# Mutating an antibody Fv against a speriolin C-terminal domain-containing protein

The target is a speriolin C-terminal domain-containing protein from Euechinoidea.

Target sequence: MASPDTIIFGEVAFQLERVVLSRVFRGGSKQLTGYTLSNMEKMIQSHYDNHERPMLGRQLDEIEGELHMCGWDRDYHPGLVAHLIKKFGTFPTNTKAKSAARKRGWTEPQALKEEVLWRIPKEYIHDMIIILDCFFYLSEKYNISLFTW

Starting Fv, numbered sequentially along each chain: VH: QVQLVQSGAEVKKPGSSVKVSCKASGGSVSIHRLSWVRQAPGQGLEWMGWIIALLDKINYAQKFQGRVIITADESSNTAYMELNSLKSEDTAVYYCAKQFYEVTLRGGRYFYELTVIWGQGTMVTVSS VL: DIVLTQTPLSLPVSLGDQASISCRSSQSLLSSYRYTYLHWYLQKPGQSPKLLIYKVSNRQSGVPDRFSGSGSGTDFTLKISRVEAEDLGVYFCSQYGKGGRETFGAGTKLELK

Modelled complex:
Amino acid sequence: MASPDTIIFGEVAFQLERVVLSRVFRGGSKQLTGYTLSNMEKMIQSHYDNHERPMLGRQLDEIEGELHMCGWDRDYHPGLVAHLIKKFGTFPTNTKAKSAARKRGWTEPQALKEEVLWRIPKEYIHDMIIILDCFFYLSEKYNISLFTW
Amino acid sequence: QVQLVQSGAEVKKPGSSVKVSCKASGGSVSIHRLSWVRQAPGQGLEWMGWIIALLDKINYAQKFQGRVIITADESSNTAYMELNSLKSEDTAVYYCAKQFYEVTLRGGRYFYELTVIWGQGTMVTVSS
Amino acid sequence: DIVLTQTPLSLPVSLGDQASISCRSSQSLLSSYRYTYLHWYLQKPGQSPKLLIYKVSNRQSGVPDRFSGSGSGTDFTLKISRVEAEDLGVYFCSQYGKGGRETFGAGTKLELK
């Protein structure tokens, strides 16, 4: 159903989600199964004790401040990420995502950005720019290899 | 440019209902938060609720919970606010407002600006 | 719900005066995410509100630089360095909180003496 041309919309959203979760929950004691951008605060309160909660809360505040500089809206974009993942899908593995990126010439952030924005339906363009800028900002700042460019 | 055009003024009897429409142009009614705010004559602004239709998210002010229904119709690009069991104190101008980031490209950089666009308002008068 | 208290409720001025409007919140707006959704609107007679300042201090495009916003935590201020006739009207502060709830201040009427 989904092709590599449209799966990339969901995959970028998914990769951003995983990067953010890895930053917020770094040093934490729990697996991140079922965690999303929308439920982070709830998971901090319900799955961690008073020993870990302050550290995770500070890390959440830190990342949200950084995303905010890229235009992130904490009450909108987490839900949009979930919507994009559901609507467009993701590659089954990181290997498939990397392979698709190489085959399509998405080896640099600017090239990926141009390819995504050219293809995505116009109603998503403004928010996809925000998602992509968040994605590239975090990758550069934290040396996190998303597609192993 | 995004614009919001609301339905015309209405005169209603106590106990009845009103449904105000808010048609968007130049942007989608469903993608970003769309709020409903009212203003009684000579009074301040009072938030009633918002919808993010794309995300199936709705939030109502507690004062209006149970009396207000906020919806959106993507095919007509129109949002609606229905207020039930009208009382004379519901006489007000009802506004829709759409909040989103505008993104512009200047000198090879993207700039992000929070934007709020308001409809023209709909006067609803509740009287015997 | 967070209550926003504006002072003064009426601010008579002469053209060219500096004007200062306060908005105080019943709870700190700072603590959630290192940023504050505290906005300022101007409503001229017979018109819809128009956004002037968003997130405390950011001017909307087209808003003259005589408008400035400042503050943090619970105390916020809108200043107009030199009031012009087009600045007359009612100013509202608003906030958008962590629970997704919006509130507005009662308004400050900027009017000629």
């Amino acid at each position: 159903m989904a092709s590599p041309d449209t799966i990339i919309f969901g995959e970028v959203a998914f990769q951003l989600e995983r990067v953010v979760l890895s930053r917020v929950f770094r040093g934490g004691s729990k697996q991140l199964t079922g965690y999303t951008l929308s439920n982070m605060e709830k998971m901090i309160q319900s799955h961690y004790d008073n020993h870990e909660r302050p550290m995770l809360g500070r890390q959440l505040d830190e990342i949200e401040g950084e995303l905010h500089m890229c235009g992130w809206d904490r009450d909108y974009h987490p839900g949009l990420v979930a919507h994009l993942i559901k609507k467009f899908g993701t590659f089954p593995t990181n290997t498939k995502a990397k392979s698709a990126a190489r085959k399509r010439g998405w080896t640099e952030p600017q090239a990926l950005k141009e390819e995504v924005l050219w293809r995505i339906p116009k109603e998503y363009i403004h928010d996809m720019i925000i998602i992509l800028d968040c994605f590239f900002y975090l990758s550069e700042k934290y040396n996190i290899s998303l597609f192993t460019w | 440019q995004v614009q919001l055009v609301q339905s015309g003024a209405e005169v209603k009897k106590p106990g009845s209902s009103v449904k105000v429409s808010c048609k968007a142009s130049g942007g989608s009614v469903s993608i970003h938060r769309l709020s409903w705010v009212r203003q009684a004559p000579g009074q301040g602004l009072e938030w009633m609720g918002w919808i993010i239709a794309l995300l199936d998210k709705i939030n109502y002010a507690q004062k209006f919970q149970g009396r207000v229904i906020i919806t959106a119709d993507e095919s007509s690009n129109t949002a609606y606010m229905e207020l039930n069991s009208l009382k004379s104190e519901d006489t007000a101008v009802y506004y829709c407002a759409k909040q989103f980031y505008e993104v512009t490209l200047r000198g090879g950089r993207y700039f992000y600006e929070l934007t709020v666009i308001w409809g023209q308002g709909t006067m609803v008068t509740v009287s015997s | 719900d967070i209550v926003l208290t504006q002072t003064p409720l009426s601010l008579p001025v002469s053209l060219g005066d500096q004007a200062s409007i306060s908005c105080r919140s019943s709870q700190s707006l700072l603590s959630s995410y290192r940023y504050t959704y505290l906005h300022w609107y101007l409503q001229k007679p017979g018109q819809s509100p128009k956004l002037l300042i968003y997130k405390v201090s950011n001017r909307q495009s087209g808003v003259p630089d005589r408008f400035s916003g400042s503050g943090s935590g619970t105390d916020f201020t809108l200043k107009i360095s030199r009031v012009e006739a087009e600045d007359l009207g009612v100013y509202f502060c608003s906030q958008y909180g962590k629970g997704g709830r919006e509130t507005f201040g009662a308004g400050t009427k900027l009017e000629l003496k």

All structures and binding changes described here are computed predictions, not laboratory measurements.

1. Heavy Leu54, which rests against target His83, is mutated to Tyr, and light Arg34, which has no consistent target contact, to Thr. Predicted affinity decreases sharply, and the starting design remains the baseline. The variant has no reliable pose, so the effects of a bulkier side chain and a lost positive charge cannot be separated.

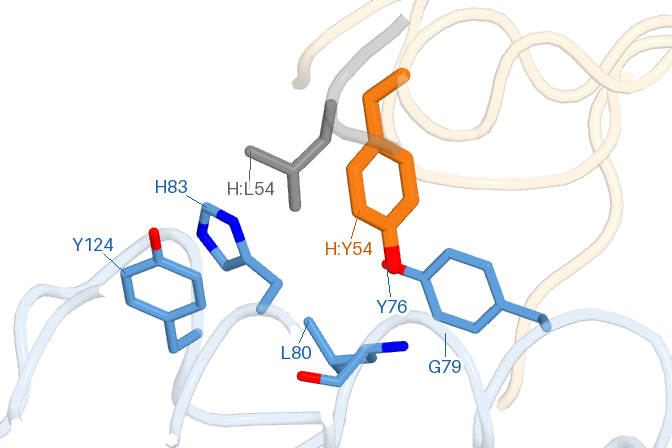
Heavy Leu54 to Tyr near target Tyr76, Leu80 and His83, with the old side chain in gray, the new one in orange and target residues in blue. Only one of the repeated predictions is pictured each time, with dashes for its possible hydrogen bonds; the text follows the consensus of the predictions, so the two can differ.

2. Heavy Ile52, packed against target Tyr76, is mutated to Asp. The mutation is predicted to be strongly deleterious and is discarded. No convincing complex forms in the model, probably because a carboxylate is a poor partner for the aromatic ring and would lie near the like charge of target Asp75.

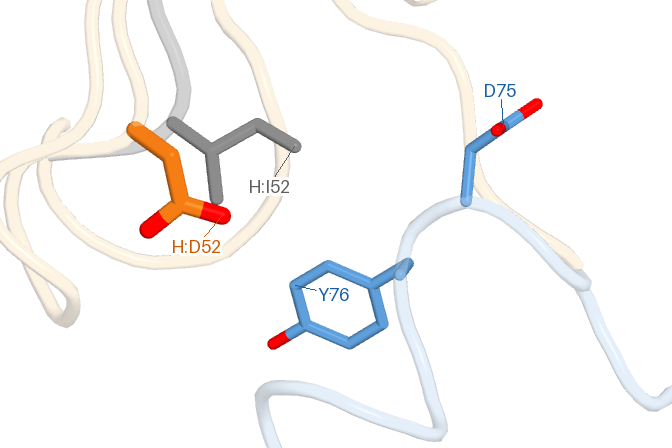
Heavy Ile52 to Asp, laid onto the baseline pose beside target Asp75 and Tyr76.

3. Heavy Leu55 lies against target Tyr76 and Gly79 and is mutated to Arg. The variant ranks far lower, leaving the baseline unchanged. Its placement is uncertain, but a long, charged side chain plausibly suits this close nonpolar contact poorly.

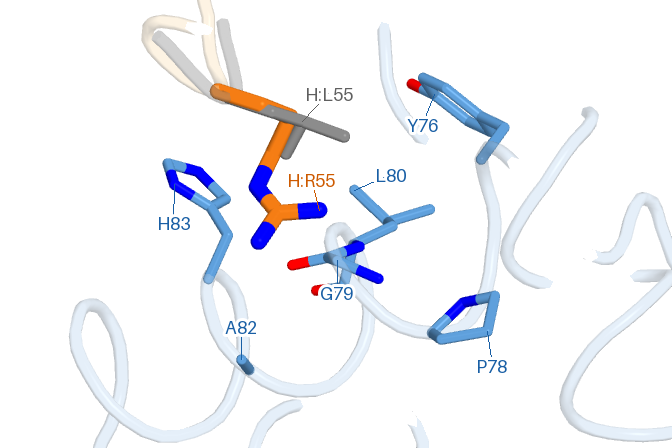
Heavy Leu55 to Arg, laid onto the baseline pose near target Tyr76, Gly79 and His83.

4. Light Tyr33, which contacts target Glu64 and Arg74, is mutated to Asn. This is predicted to boost binding, and the variant becomes the baseline. Asn33 makes no persistent contact, but the pose shifts. Target Glu123 gains a salt bridge with heavy Lys98, a backbone hydrogen bond with heavy Ser28 and packing from heavy His32, while heavy His32 and Ile52 draw away from target Tyr76. Removing the large ring may let the Fv settle differently.

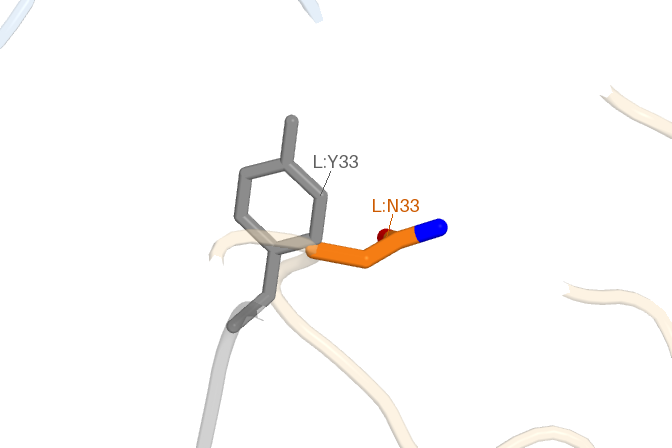
Light Tyr33 to Asn, with the old binder laid onto the new pose and no target residue close enough to be drawn.

5. Heavy Gly27, which grazes target Glu123, is mutated to Ser, and heavy Leu54, against target Tyr76, Leu80 and His83, to Tyr. Heavy Tyr110, against target Lys113, Leu117 and Ile129, becomes Ala, and heavy Tyr112, against target His126 and Ile129, becomes Arg. The combination ranks lower and is dropped. In a shifted pose, Tyr54 keeps its neighbors and adds a hydrogen bond to Tyr76, and Arg112 keeps its packing. Ser27 has no lasting contact, Ala110 only brushes Ile129, and the heavy Lys98 salt bridge disappears. Losing the Tyr110 ring is a plausible cost, though it is not isolated.

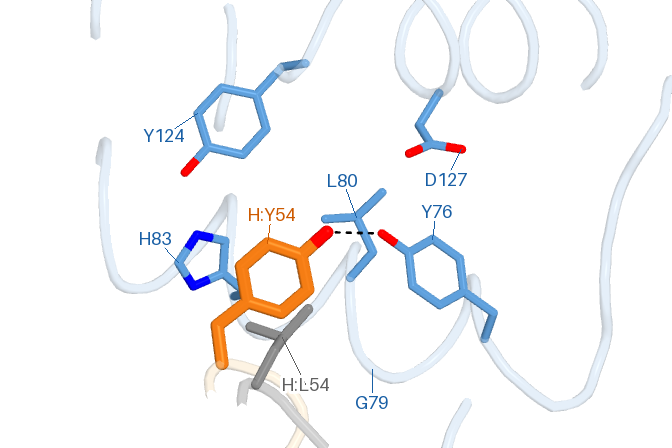
Heavy Leu54 to Tyr among target Tyr76, Leu80 and His83.

6. Heavy Phe100, at the edge of contact with target Glu123, is mutated to Leu. Predicted affinity increases, and Leu100 enters the baseline. It has no regular target contact. Heavy His32 moves from Glu123 back to target Tyr76, and backbone hydrogen bonds from heavy Ser28 and Ile31 are lost. These contacts do not explain the gain.

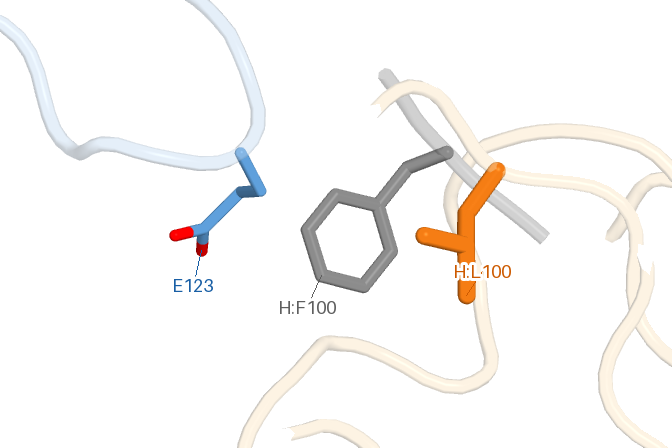
Heavy Phe100 to Leu near target Glu123.

7. Heavy Ser28, which just reaches target Glu123, is mutated to Asn, and heavy Ile52, against target Tyr76, to Leu. The pair is predicted to diminish binding greatly and is not retained. No dependable pose emerges. Given trial 2, position 52 may need the branched shape of Ile as well as its hydrophobicity, although Asn28 could equally be responsible.

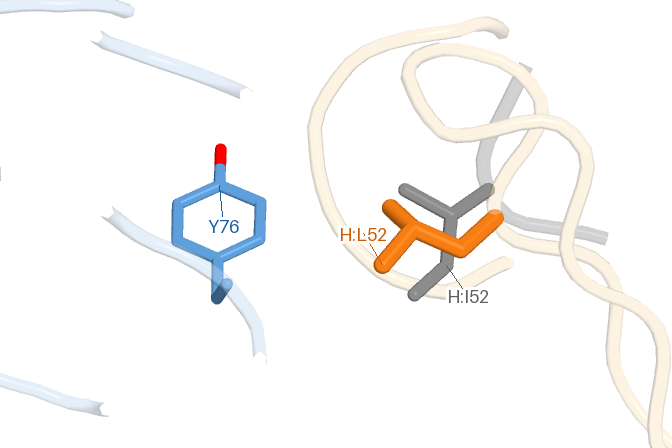
Heavy Ile52 to Leu beside target Tyr76.

8. Heavy Glu102 is mutated to Lys and heavy Phe111 to Leu, both in CDR-H3 and neither in regular contact with the target. The variant ranks higher and replaces the baseline. Lys102 grazes target His126, while Leu111 still makes no steady contact. As the pose shifts, heavy Tyr101 hydrogen-bonds to target Asp73 and heavy His32 packs against target Asp127, although heavy Lys57 loses its bond to the backbone of target Asp75. The charge reversal may suit this acidic surface, but either mutation could also reshape the loop.

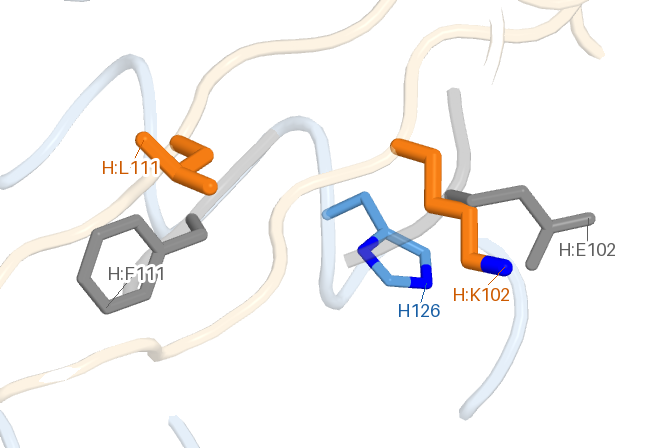
Heavy Glu102 to Lys and Phe111 to Leu near target His126, with the old binder laid onto the new pose.

9. Heavy His32, which packs and hydrogen-bonds with target Tyr76 and Asp127, is mutated to Asn. Heavy Val103, which lies on target His126, Ile129 and Ile130 and bonds to His126 through its backbone, becomes Pro. Predicted affinity decreases steeply, so the baseline stands. Asn32 keeps both hydrogen bonds but no longer packs on Asp127. Pro103 loses the backbone bond and the Ile130 contact, and target Asp73 exchanges hydrogen bonds with heavy Tyr101 and light Tyr37 for a salt bridge with heavy Arg33. Proline, which lacks an amide hydrogen and constrains the loop, is the likelier cause.

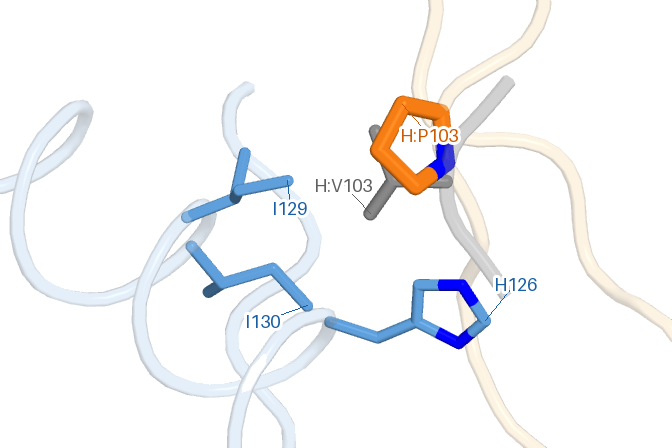
Heavy Val103 to Pro against target His126, Ile129 and Ile130.

10. Heavy Ile31, against target Glu123, and heavy His32, bonded to target Tyr76 and Asp127, are both mutated to Asn. Heavy Leu100 reverts to Phe and light Ser31 becomes Gln, neither having a stable contact beforehand. The set is predicted to be beneficial and forms the new baseline. Heavy Asn31 hydrogen-bonds to the Glu123 backbone, Asn32 keeps Tyr76 but releases Asp127, and light Gln31 hydrogen-bonds to target Arg74. Phe100 stays off the target. Heavy Arg33 forms a salt bridge with target Asp73, heavy Lys57 regains the Asp75 backbone, and heavy Tyr101 packs against target His68. The added polar contacts may account for the gain, and tolerance of Asn32 here points further to proline in trial 9.

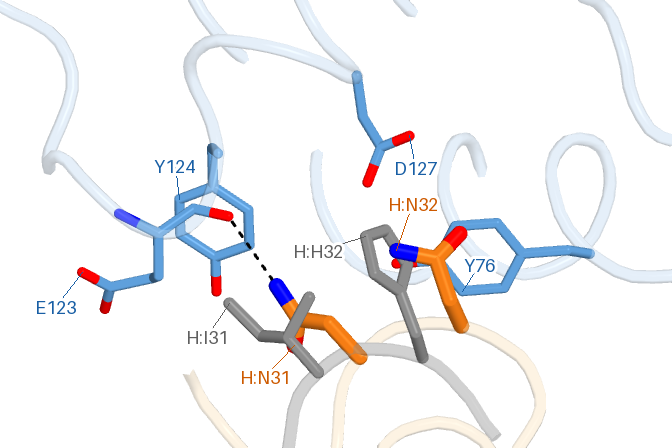
Heavy Ile31 to Asn and His32 to Asn near target Tyr76, Glu123 and Asp127.

11. Heavy Leu55, against target Tyr76 and Gly79, is mutated to Phe. Heavy Tyr101 and light Lys55, both hydrogen-bonded to target His68, become Asp and Thr respectively. Heavy Tyr112, which covers target Cys70, Gly71 and Ile130 and hydrogen-bonds to Asp133, becomes Phe. This variant ranks much lower and is set aside. It cannot be placed with confidence. The mutations alter both partners of His68, remove the hydroxyl that bonds to Asp133 and add bulk beside Gly79, any of which might matter.

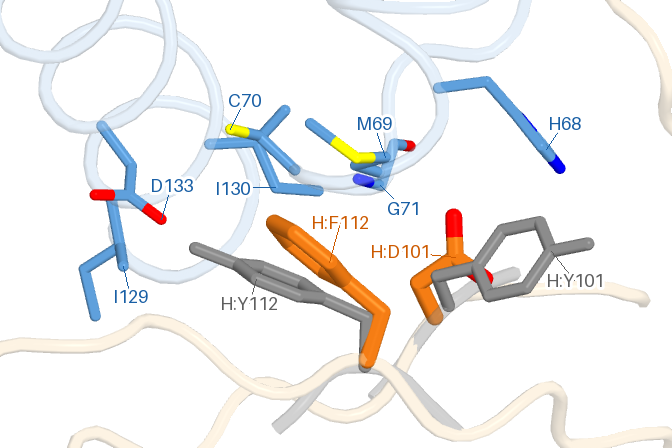
Heavy Tyr112 to Phe and Tyr101 to Asp, laid onto the baseline pose near target His68, Cys70, Ile130 and Asp133.

12. Heavy Asn32, against target Tyr76, is mutated to Glu, and heavy Arg33, salt-bridged to target Asp73, to Ile. Heavy Tyr101, bonded to target His68, becomes Phe. Together they are predicted to be highly deleterious, and none is kept. The pose is unreliable. Adding an acid and removing a base near target aspartates is probably unfavorable, and Phe cannot supply the hydroxyl of Tyr.

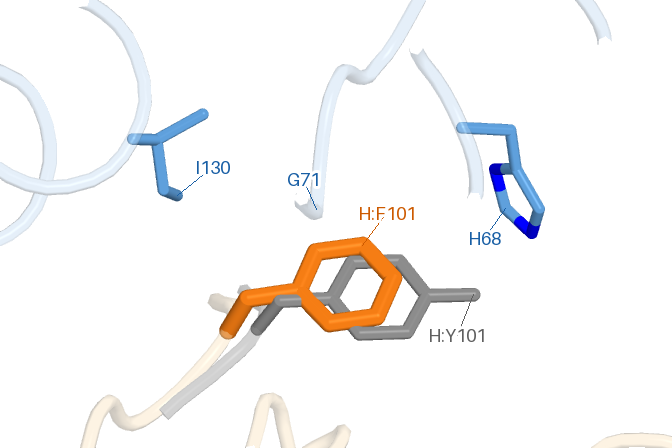
Heavy Tyr101 to Phe near target His68, Gly71 and Ile130.

13. Heavy Asn31, hydrogen-bonded to the backbone of target Glu123, is mutated to Asp, and heavy Leu55, against target Tyr76 and Gly79, to His. Predicted affinity decreases markedly, and the baseline is retained. The model finds no well-defined complex. Asp31 may be repelled by Glu123, and a polar ring at position 55 may fit no better than Arg did.

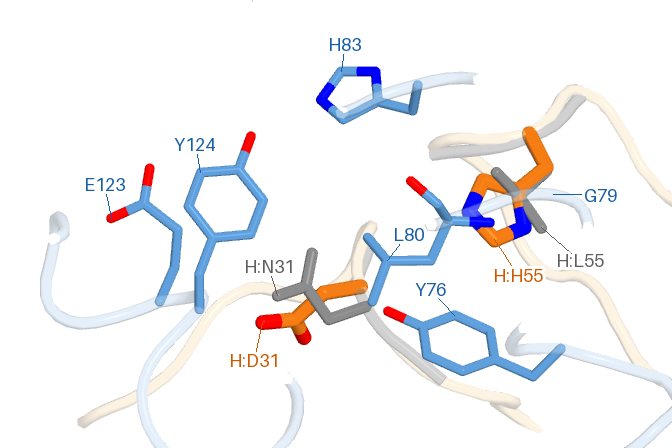
Heavy Leu55 to His and Asn31 to Asp near target Tyr76, Gly79 and Glu123.

14. Heavy Leu54, against target His83, is mutated to Gly, and heavy Tyr101, which packs and hydrogen-bonds with target His68, to Ile. The variant ranks far below the baseline and is abandoned. No trustworthy pose is available, but Gly has no side chain to pack and Ile has neither ring nor hydroxyl, so two separate contacts are probably weakened.

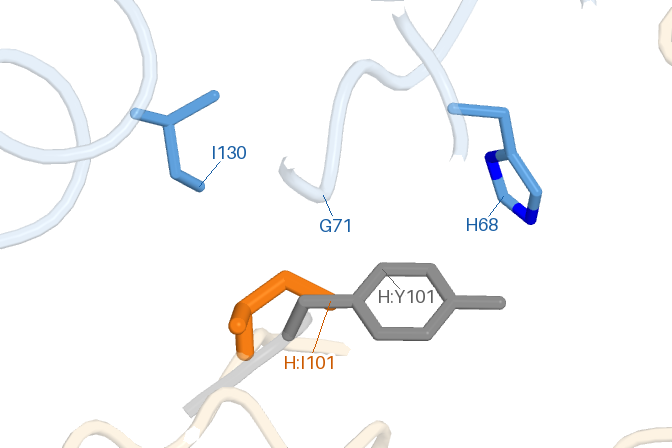
Heavy Tyr101 to Ile, laid onto the baseline pose near target His68, Gly71 and Ile130.

15. Heavy Leu55, against target Tyr76 and Gly79, is mutated to Val, and heavy Val103, against target Ile129 and Ile130, to Ile. Light Ser32, hydrogen-bonded to target Asp61, becomes Lys. These mutations are predicted to boost binding and are carried forward. Val55 additionally reaches target Leu80, Ile103 adds target His126, and Lys32 packs against Asp61 without the hydrogen bond. Heavy Tyr112 gains a bond to the backbone of target Cys70, and the light Gly97 backbone bonds to target Arg74, while heavy Asn31 and Asn32 lose hydrogen bonds. Closer aliphatic packing is a plausible explanation, though no mutation is tested alone.

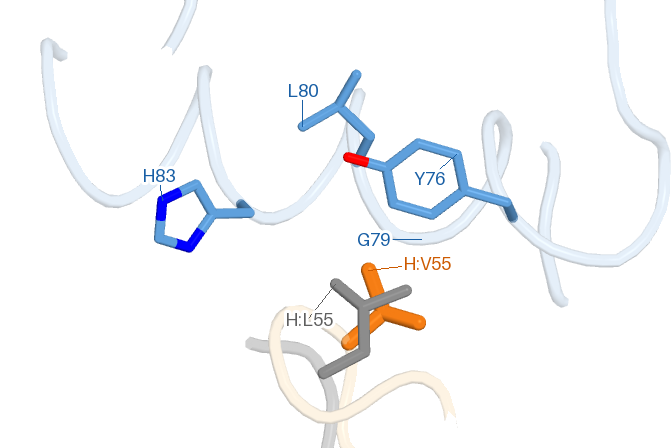
Heavy Leu55 to Val against target Tyr76, Gly79 and Leu80.

16. Heavy Tyr112, which hydrogen-bonds to target Asp133 and the Cys70 backbone and packs against Gly71 and Ile130, is mutated to Leu. Light Lys32, against target Asp61, becomes Ile. Predicted affinity decreases substantially, and the baseline holds. Leu112 only skims target Met69, Cys70 and Gly71, whereas Ile32 still packs against Asp61. Light Gln31 and Gly97 lose their bonds to target Arg74, although heavy Asn31 and Asn32 recover hydrogen bonds. Loss of the tyrosine's reach and hydroxyl is the likelier cause, but removing a positive charge beside Asp61 may contribute.

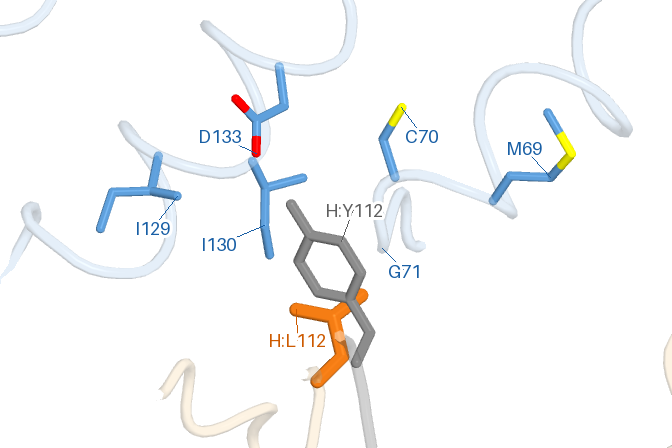
Heavy Tyr112 to Leu near target Cys70, Gly71, Ile130 and Asp133.

The best design overall comes from trial 15. It ranks far higher than the start and has a confidently predicted interface. It carries heavy Asn31, Asn32, Val55, Lys102, Ile103 and Leu111, with light Gln31, Lys32 and Asn33.

Final Fv: VH: QVQLVQSGAEVKKPGSSVKVSCKASGGSVSNNRLSWVRQAPGQGLEWMGWIIALVDKINYAQKFQGRVIITADESSNTAYMELNSLKSEDTAVYYCAKQFYKITLRGGRYLYELTVIWGQGTMVTVSS VL: DIVLTQTPLSLPVSLGDQASISCRSSQSLLQKNRYTYLHWYLQKPGQSPKLLIYKVSNRQSGVPDRFSGSGSGTDFTLKISRVEAEDLGVYFCSQYGKGGRETFGAGTKLELK

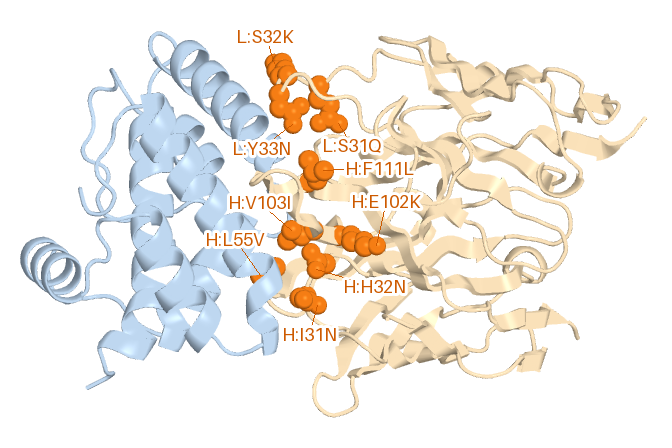
The final complex, with the target in pale blue, the binder in pale orange and side chains that differ from the start as orange spheres.

Against this target, the predictions favor aliphatic side chains around target Tyr76, Gly79, Leu80 and His83: Ile at heavy 52, Leu at heavy 54 and a compact residue such as Val at heavy 55. On the helix bearing target Ile129 and Ile130, they favor a branched hydrophobic residue at heavy 103, with tyrosines at heavy 110 and 112 that both pack and hydrogen-bond, to target Lys113 and to Cys70 and Asp133 respectively. Target His68 is held by heavy Tyr101 and light Tyr35, Tyr37 and Lys55.

The charged parts of the site appear to want polar and basic partners. Heavy Lys57 and light Tyr96 meet target Asp75, light Lys98 pairs with target Glu41 and Asp61, and light Gln31 bonds to target Arg74. At light 33, the smaller Asn is preferred to Tyr.

The predictions argue most directly against Asp at heavy 52 and Arg at heavy 55, each tested alone. Evidence from combined mutations also counts against acids at heavy 31 and 32, rings at heavy 55, proline at heavy 103 and replacement of the tyrosines at heavy 101, 110 and 112.